Antibody Fv mutations against acyl-CoA thioester hydrolase

Target, acyl-CoA thioester hydrolase from Pseudomonadota: MSGPVANFFSWPVRVYWEDTDAGGIVYYANYLKFMERARSEWLRALGIEQGPLQRDHGLMFVVVDAASHFQRPARYGDLLHVSCEIEKWTKVSLTFRQEITRTTEASDRELLVTGTVRVACLDATKFRPRALPDSLVQQMTVSGES

Starting Fv, with heavy (HC) and light (LC) chains each numbered sequentially: VH: EVKLHQSGAELVNPGASVKISCKAPGYSSTSYKTEWVKQRPGHGLEWIGEIDAVTGKTNYNEKFKDKATFTADTSSNTAYMQLSSLTSDDSAVYYCAKRNAPYWGQGTTVTVSS VL: DIELTQSPSSMYASLGERVTITCKASQDVGYNLNWFQQKPGKSPKTLIYHALKLADGVPSRFSGSGSGQDYSLIISSLEFEDMGIYYCLQTSDTPYTFGGGTKLELK

Computed backbone of the complex, before any changes:
């Protein structure tokens, strides 16, 4: 992955047999797992580790809404690219827009799945919404240098 | 630099319809919703609504619900807004824009003749 | 509808001066506040989105601050090219709404 995300973040995912049904088509629920990996790696790329976040700040992220639109199936052996972009941002939640694409043999990008995922920031002990600390907000608003 | 390209100016009669196009460069813009905005002197800027080209989902400002209709063609990376039953109040500059990106169209001036 | 009140409605400033433009929302919009610039006869140019994030290709002298209901656009050192009208836009709740604008003129 390149440095600061100038346009969007993308994470590669290889489809294995374990991700598919008997016909080699990715089981639809597994796209949500691929999307979760991309969100986790987006945070890691920004220097945010979720384990330390919970231990040291008592803060955790929990999915509260997810919606997907399935255009085309992914198949065994596909190399997927899962994007991660913030669509809406409240003091206690983030709504991500995510796309799953495959690069075709013609080097075109083919859209397979889109998702909208809302993630709440919670107090890890009380399981109640809480605001993101200012320092974390600053880490998440990295600007590209022009 | 990177800009959305809108169809050209329209001079139309009252009661007619006009369809404004908004073409995005490349496929990366298919992931963003297209926002539509009206601007005229003395009335500021007004959000008309938006369309998600991938899902076809639309949201309209209630004020424009019976005036504007959004469509999109993902194969050409083009969004459309049709304005119907035009009156002099519809004379304005109309913009398309992408959310979370610095891309606005150049604007389309619609003039409804008297 | 969420009302956005910009201040000032117009101002004069000198080259090199620090400029601050404010936007107050009638209710909490979180980080869903955007800033854009429009020069006479030109289309708008987005400067800041998510209240704090500098749009790609925008000079680093621009910055945003705030959350909730009170937001600022800051130009750290005014350049001649920065003259124009600045608007805020909330994208928290539909209908999305714009501020009334702030006209920035050279002193």
């Amino acid at each position: 992955m390149s440095g600061p995300v100038a346009n969007f973040f993308s994470w590669p995912v290889r489809v294995y047999w374990e991700d598919t049904d008997a016909g080699g088509i990715v089981y639809y629920a597994n796209y949500l797992k691929f999307m979760e990996r991309a969100r986790s790696e987006w945070l890691r790329a920004l220097g945010i580790e979720q384990g330390p976040l919970q231990r040291d700040h008592g803060l955790m992220f929990v999915v509260v809404d997810a919606a997907s639109h399935f255009q085309r199936p992914a198949r065994y052996g596909d190399l997927l690219h899962v994007s991660c972009e913030i669509e809406k941002w409240t003091k206690v939640s983030l709504t991500f827009r995510q796309e799953i694409t495959r690069t075709t043999e013609a080097s075109d990008r083919e859209l397979l799945v889109t998702g909208t995922v809302r993630v709440a920031c919670l107090d890890a002990t009380k399981f109640r919404p809480r605001a993101l600390p200012d320092s974390l907000v600053q880490q998440m608003t990295v600007s590209g240098e022009s | 630099e990177v800009k959305l390209h809108q169809s050209g100016a329209e001079l139309v009669n009252p009661g007619a319809s006009v369809k404004i196009s908004c073409k995005a460069p490349g496929y990366s813009s298919t992931s963003y919703k297209t926002e539509w905005v009206k601007q005229r002197p003395g009335h500021g800027l007004e959000w008309i609504g938006e369309i998600d080209a991938v899902t076809g989902k639309t949201n309209y400002n209630e004020k424009f619900k019976d005036k504007a209709t959004f469509t999109a063609d993902t194969s050409s990376n083009t969004a459309y807004m049709q304005l119907s039953s035009l009156t002099s109040d519809d004379s304005a500059v109309y913009y398309c824009a992408k959310r979370n990106a610095p891309y606005w169209g150049q604007g389309t001036t619609v003039t409804v003749s008297s | 509808d969420i009302e956005l009140t910009q201040s000032p409605s117009s101002m004069y400033a000198s080259l090199g001066e620090r400029v601050t433009i404010t936007c107050k929302a009638s209710q909490d919009v979180g980080y869903n506040l955007n800033w854009f610039q429009q020069k006479p006869g030109k289309s708008p140019k987005t400067l800041i989105y998510h209240a704090l994030k500098l749009a790609d290709g925008v000079p680093s002298r621009f910055s945003g601050s705030g959350s909730g209901q009170d937001y600022s656009l800051i130009i750290s050192s005014l350049e001649f090219e920065d003259m124009g009208i600045y608007y805020c836009l909330q994208t928290s709740d539909t209908p999305y709404t714009f501020g009334g604008g702030t006209k920035l003129e050279l002193k």

All structures and effects on binding are computed rather than measured, resting on a prediction of the interface.

1. What does HC Ser31Lys/LC Ser92His do to the starting design? Prediction: Computed affinity is about the same, so the start remains the incumbent, or best design so far. HC Lys31 gains contacts with target Phe8 and Glu99, while HC Tyr27 leaves target Arg109. LC position 92 hydrogen-bonds to target Lys88 through its backbone, which histidine does too.

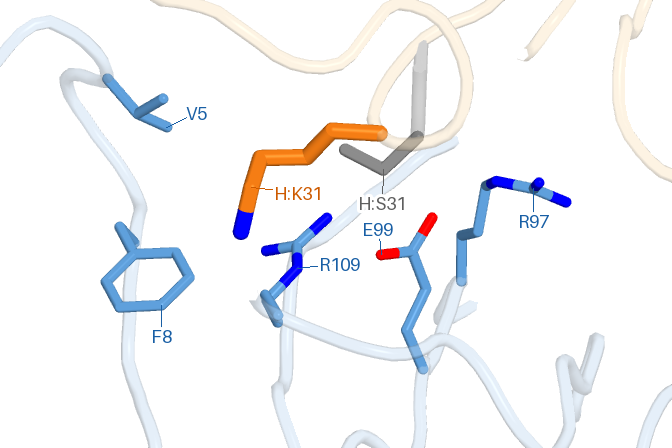
HC Ser31Lys near target Phe8 and Glu99, with the old side chain gray, the new one orange and target residues blue. The close-ups each come from a single predicted structure, whose polar contacts are dashed; the text follows the consensus of the predictions, so the two can differ.

2. How does LC Leu52Gly/LC Asp56Pro compare with the incumbent? Prediction: The pair is expected to hurt. LC Pro56 settles against target Asn7, but LC Gly52 loses most of the leucine's contact with target Thr141, a loss that may outweigh the gain.

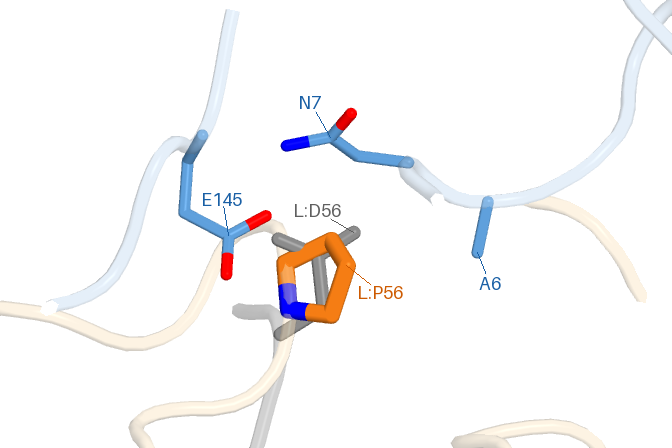
LC Asp56Pro beside target Ala6 and Asn7.

3. What follows from HC Asn100Tyr/LC Asp56Ile? Prediction: Predicted affinity is lower. HC Tyr100 keeps the hydrogen bond to the target's Ile86 backbone, adds one to its Glu87 backbone and rests against its Glu85. LC Ile56 loses only faint contacts with target Ala6 and Asn7. These changes do not explain the decline.

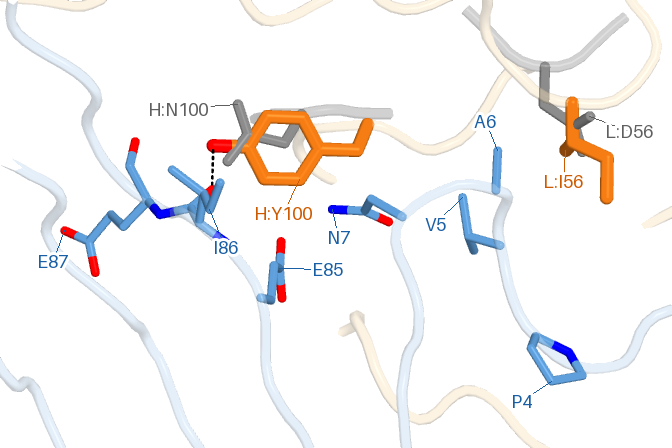
HC Asn100Tyr/LC Asp56Ile with target Asn7, Glu85, Ile86 and Glu87.

4. How does HC Ser28Thr/LC Gly30Asp fare? Prediction: It is computed to be favorable and becomes the incumbent. Where glycine only grazed target Trp89 and Thr90, LC Asp30 lies against both and forms a salt bridge with target Lys91. HC position 28 makes no lasting contact either way. Charge pairing is a plausible cause, though neither mutation is tested alone and other contacts rearrange.

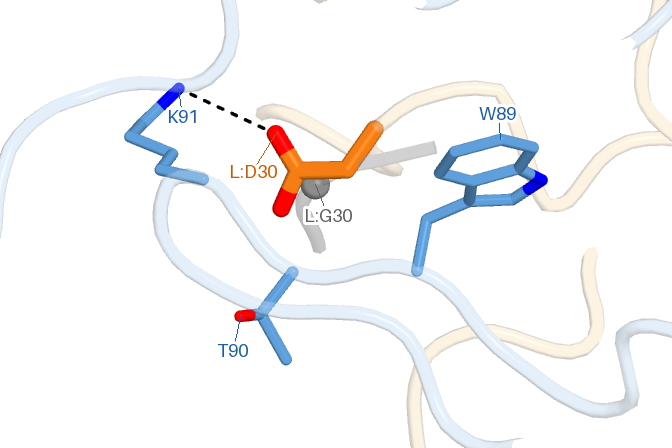
LC Gly30Asp beside target Trp89, Thr90 and Lys91.

5. What is the effect of HC Ser31Gly/HC Val54Ala? Prediction: The pair is predicted to stabilize the complex and is carried forward. HC Ala54 gives up valine's packing against target His69, Gln71 and Thr114, and its backbone hydrogen bond moves from His69 to Gln71. HC Gly31, like serine, only brushes target Glu99. Smaller residues may let these loops settle more comfortably.

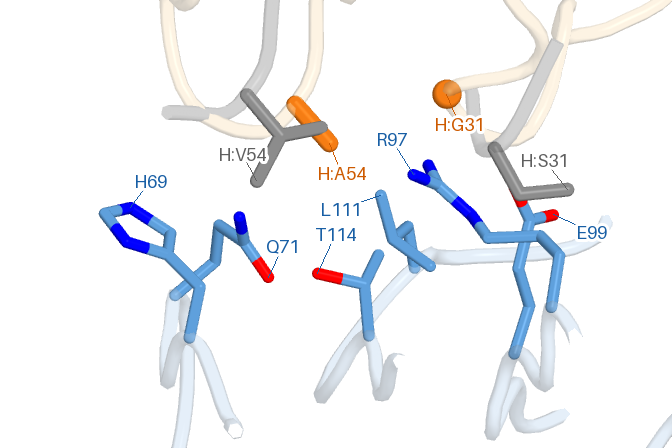
HC Ser31Gly/HC Val54Ala with target His69, Gln71, Glu99 and Thr114.

6. What happens with HC Asn100Leu/LC Ser92Asp? Prediction: The combination is computed to be unfavorable. Leucine's side chain cannot make asparagine's hydrogen bond to the target's Ile86 backbone and finds little packing in exchange, which may explain the result. LC Asp92 retains the backbone bond to target Lys88.

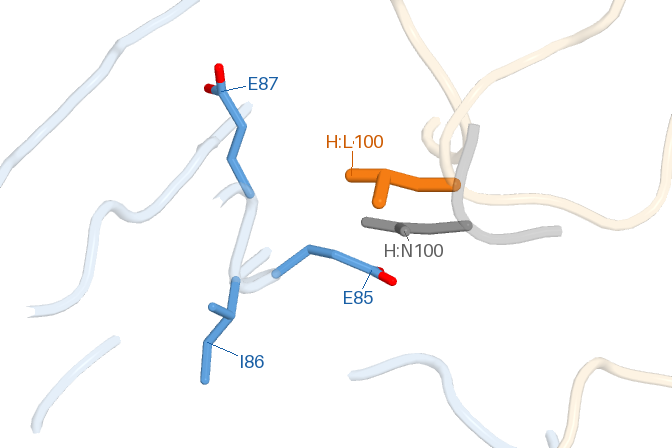
HC Asn100Leu near target Glu85, Ile86 and Glu87.

7. Where does HC Pro102Leu/LC Thr91His leave the design? Prediction: The mutations are predicted to be tolerated without benefit, so the incumbent stands. HC Leu102 has no stable target contact, and LC His91 only skims target Glu87. A new salt bridge between HC Arg99 and target Glu85 brings no evident net gain.

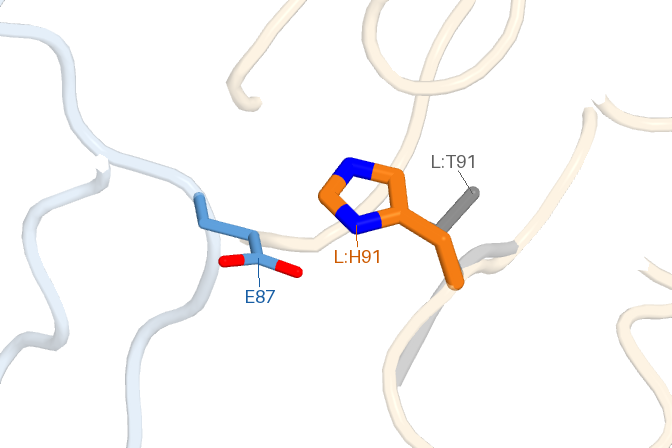
LC Thr91His near target Glu87.

8. How does the complex respond to HC Gly31Arg/LC Leu52Pro? Prediction: Predicted affinity is much lower. HC Arg31 reaches target Phe8, Arg97 and Glu99 and pairs with target Glu85, while LC Pro52 keeps target Thr141 but loses Gln138. The contacts hardly account for so large a drop; proline, or the loss of glycine, may strain a loop.

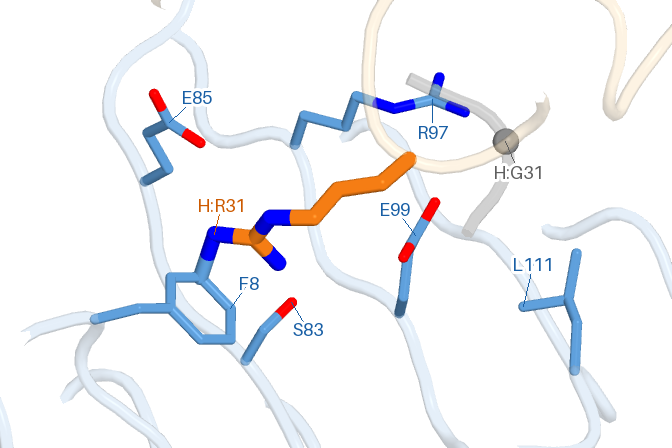
HC Gly31Arg among target Phe8, Glu85, Arg97 and Glu99.

9. What does HC Thr55His/LC Asp28Thr do? Prediction: Expected affinity is essentially unchanged, and neither mutation is kept. HC His55 preserves threonine's contact with target His69 and adds hydrogen bonds to target His69, Arg97 and Thr114. However, LC positions 28 and 30 both lose salt bridges to target Lys91, so gains and losses may cancel.

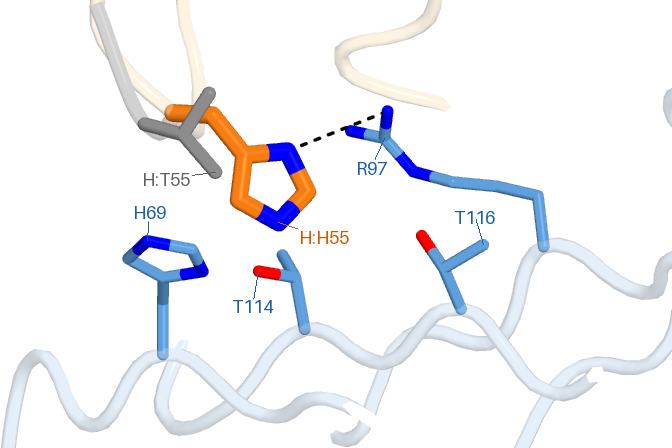
HC Thr55His with target His69, Arg97 and Thr114.

10. How does HC Lys33Arg/LC Asp28Ala compare? Prediction: It is predicted to be advantageous and takes over as incumbent. HC Arg33 keeps lysine's salt bridge to target Glu87, although it lies near the similarly charged target Arg97. Both LC bridges to target Lys91 again disappear. Arginine's broader charged group may suit the site, but the contacts offer no clear explanation.

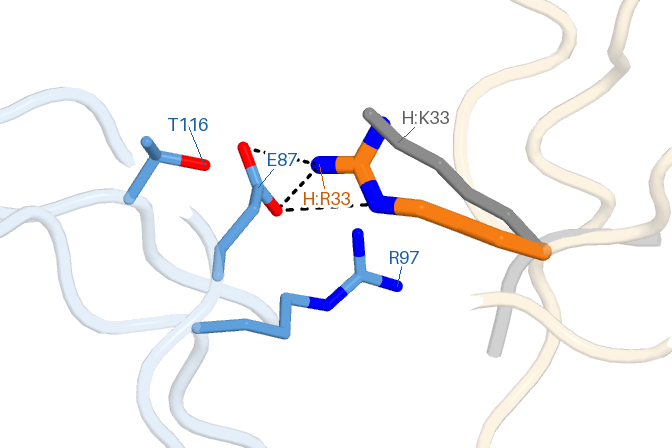
HC Lys33Arg beside target Glu87 and Arg97.

11. What comes of LC Asp30Gly/LC Lys53Arg? Prediction: This pair is predicted to be severely damaging. LC Gly30 loses aspartate's contact with target Thr90 and its hydrogen bond to the target's Lys91 backbone, while LC Arg53 meets target Thr141 as lysine did. The Fv also shifts on the target, suggesting that the aspartate helps anchor it, though the arginine may contribute.

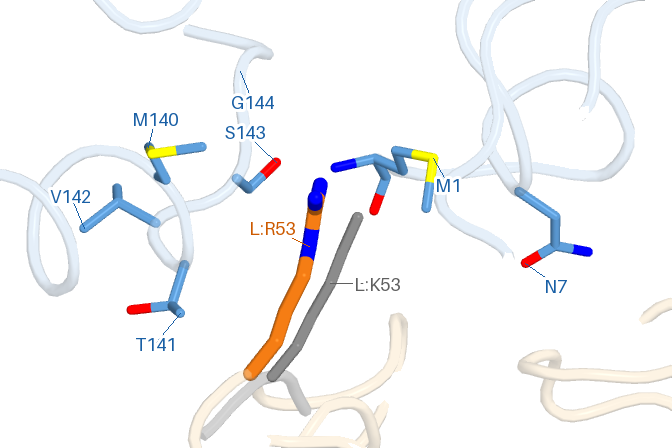
LC Lys53Arg near target Thr141, Val142 and Ser143.

12. What is the outcome of HC Asn100Leu/HC Pro102Leu/LC Ser92Asp? Prediction: Predicted affinity is higher, and all three join the incumbent. HC Leu100 fits against target Glu87, which asparagine now only grazed, and HC Leu102 gains contact with target Asn7. LC Asp92 keeps the backbone bond to target Lys88. These mutations brought no gain in trials 6 and 7, so they may depend on each other or on those adopted in trial 10.

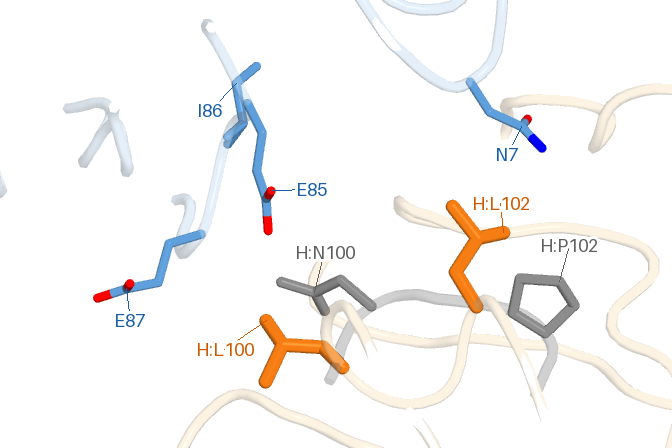
HC Asn100Leu/HC Pro102Leu with target Asn7 and Glu87.

13. How does HC Ala54Thr/LC Asp30Gln fare? Prediction: It is expected to hurt greatly. LC Gln30 still touches target Thr90 and Lys91 but lacks the charge for the Lys91 salt bridge, which the incumbent has regained. HC Thr54 gains a hydrogen bond to target Thr114 and loses the backbone bond to target Gln71. Lost charge, added bulk or both could be responsible.

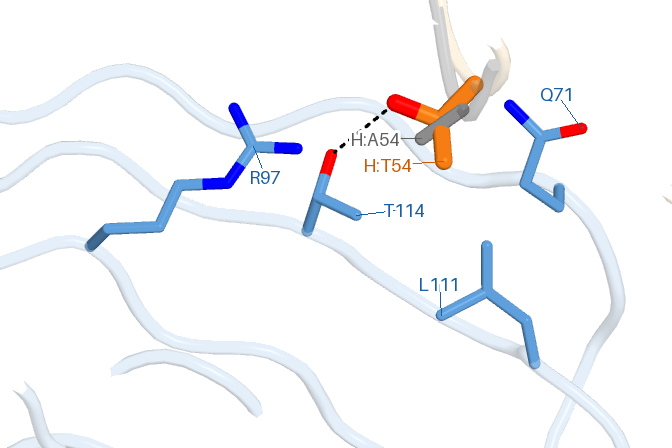
HC Ala54Thr near target Gln71 and Thr114.

14. What results from HC Gly31Tyr/HC Tyr32Trp/HC Tyr103Pro? Prediction: The set is predicted to destabilize the complex sharply. HC Tyr31 gains contact with target Phe8 and Glu85, but HC Trp32 loses the backbone hydrogen bond to target Glu99, and HC Pro103 loses tyrosine's bond to target Asn7. The Fv moves, perhaps because of the larger rings or the lost bonds.

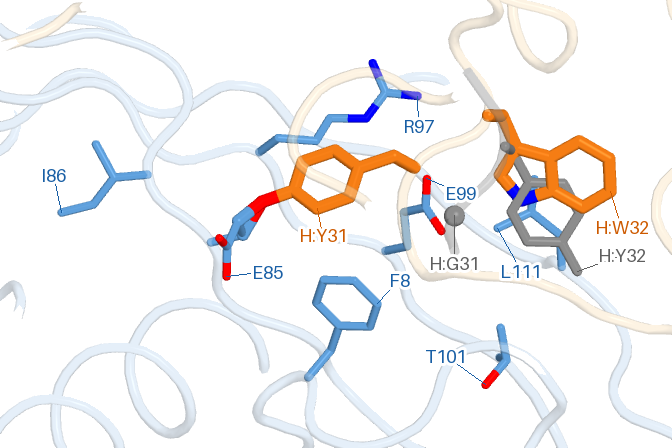
HC Gly31Tyr/HC Tyr32Trp with target Phe8, Glu85, Glu99 and Leu111.

The best design comes from trial 12, with predicted affinity far above the start. It carries HC Ser28Thr/Ser31Gly/Lys33Arg/Val54Ala/Asn100Leu/Pro102Leu and LC Asp28Ala/Gly30Asp/Ser92Asp.

Final sequence: VH: EVKLHQSGAELVNPGASVKISCKAPGYTSTGYRTEWVKQRPGHGLEWIGEIDAATGKTNYNEKFKDKATFTADTSSNTAYMQLSSLTSDDSAVYYCAKRLALYWGQGTTVTVSS VL: DIELTQSPSSMYASLGERVTITCKASQAVDYNLNWFQQKPGKSPKTLIYHALKLADGVPSRFSGSGSGQDYSLIISSLEFEDMGIYYCLQTDDTPYTFGGGTKLELK

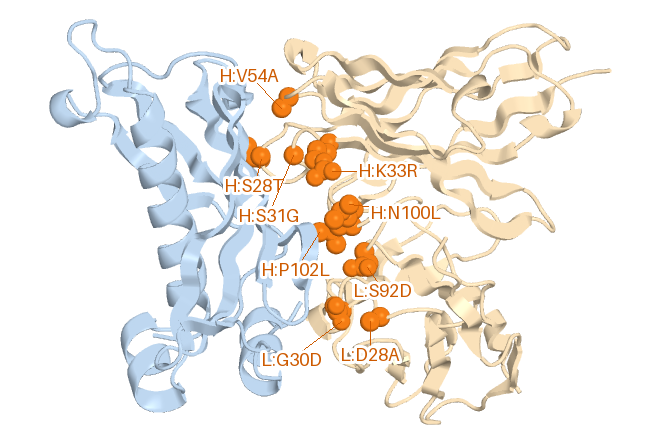
The final complex, with the target pale blue, the binder pale orange and side chains that differ from the start as orange spheres.

Against this target, the predictions favor complementary charges: LC Asp30 facing target Lys91, HC Arg33 and Arg99 facing target Glu87 and Glu85, and HC Asp52 facing target Arg97. LC Tyr31, Asn32 and His50 supply aromatic and polar contacts around target Trp89, and LC Leu52 covers target Thr141. Small residues are favored at HC 31 and 54, as are leucines together at HC 100 and 102, with tyrosines retained at HC 32 and 103 against target Glu99 and Asn7.

The predictions discourage removing the acid at LC 30, placing glycine or proline at LC 52, and putting bulky residues in place of HC Gly31, even when they add contacts. Because every trial combines mutations, each single-position preference remains an inference.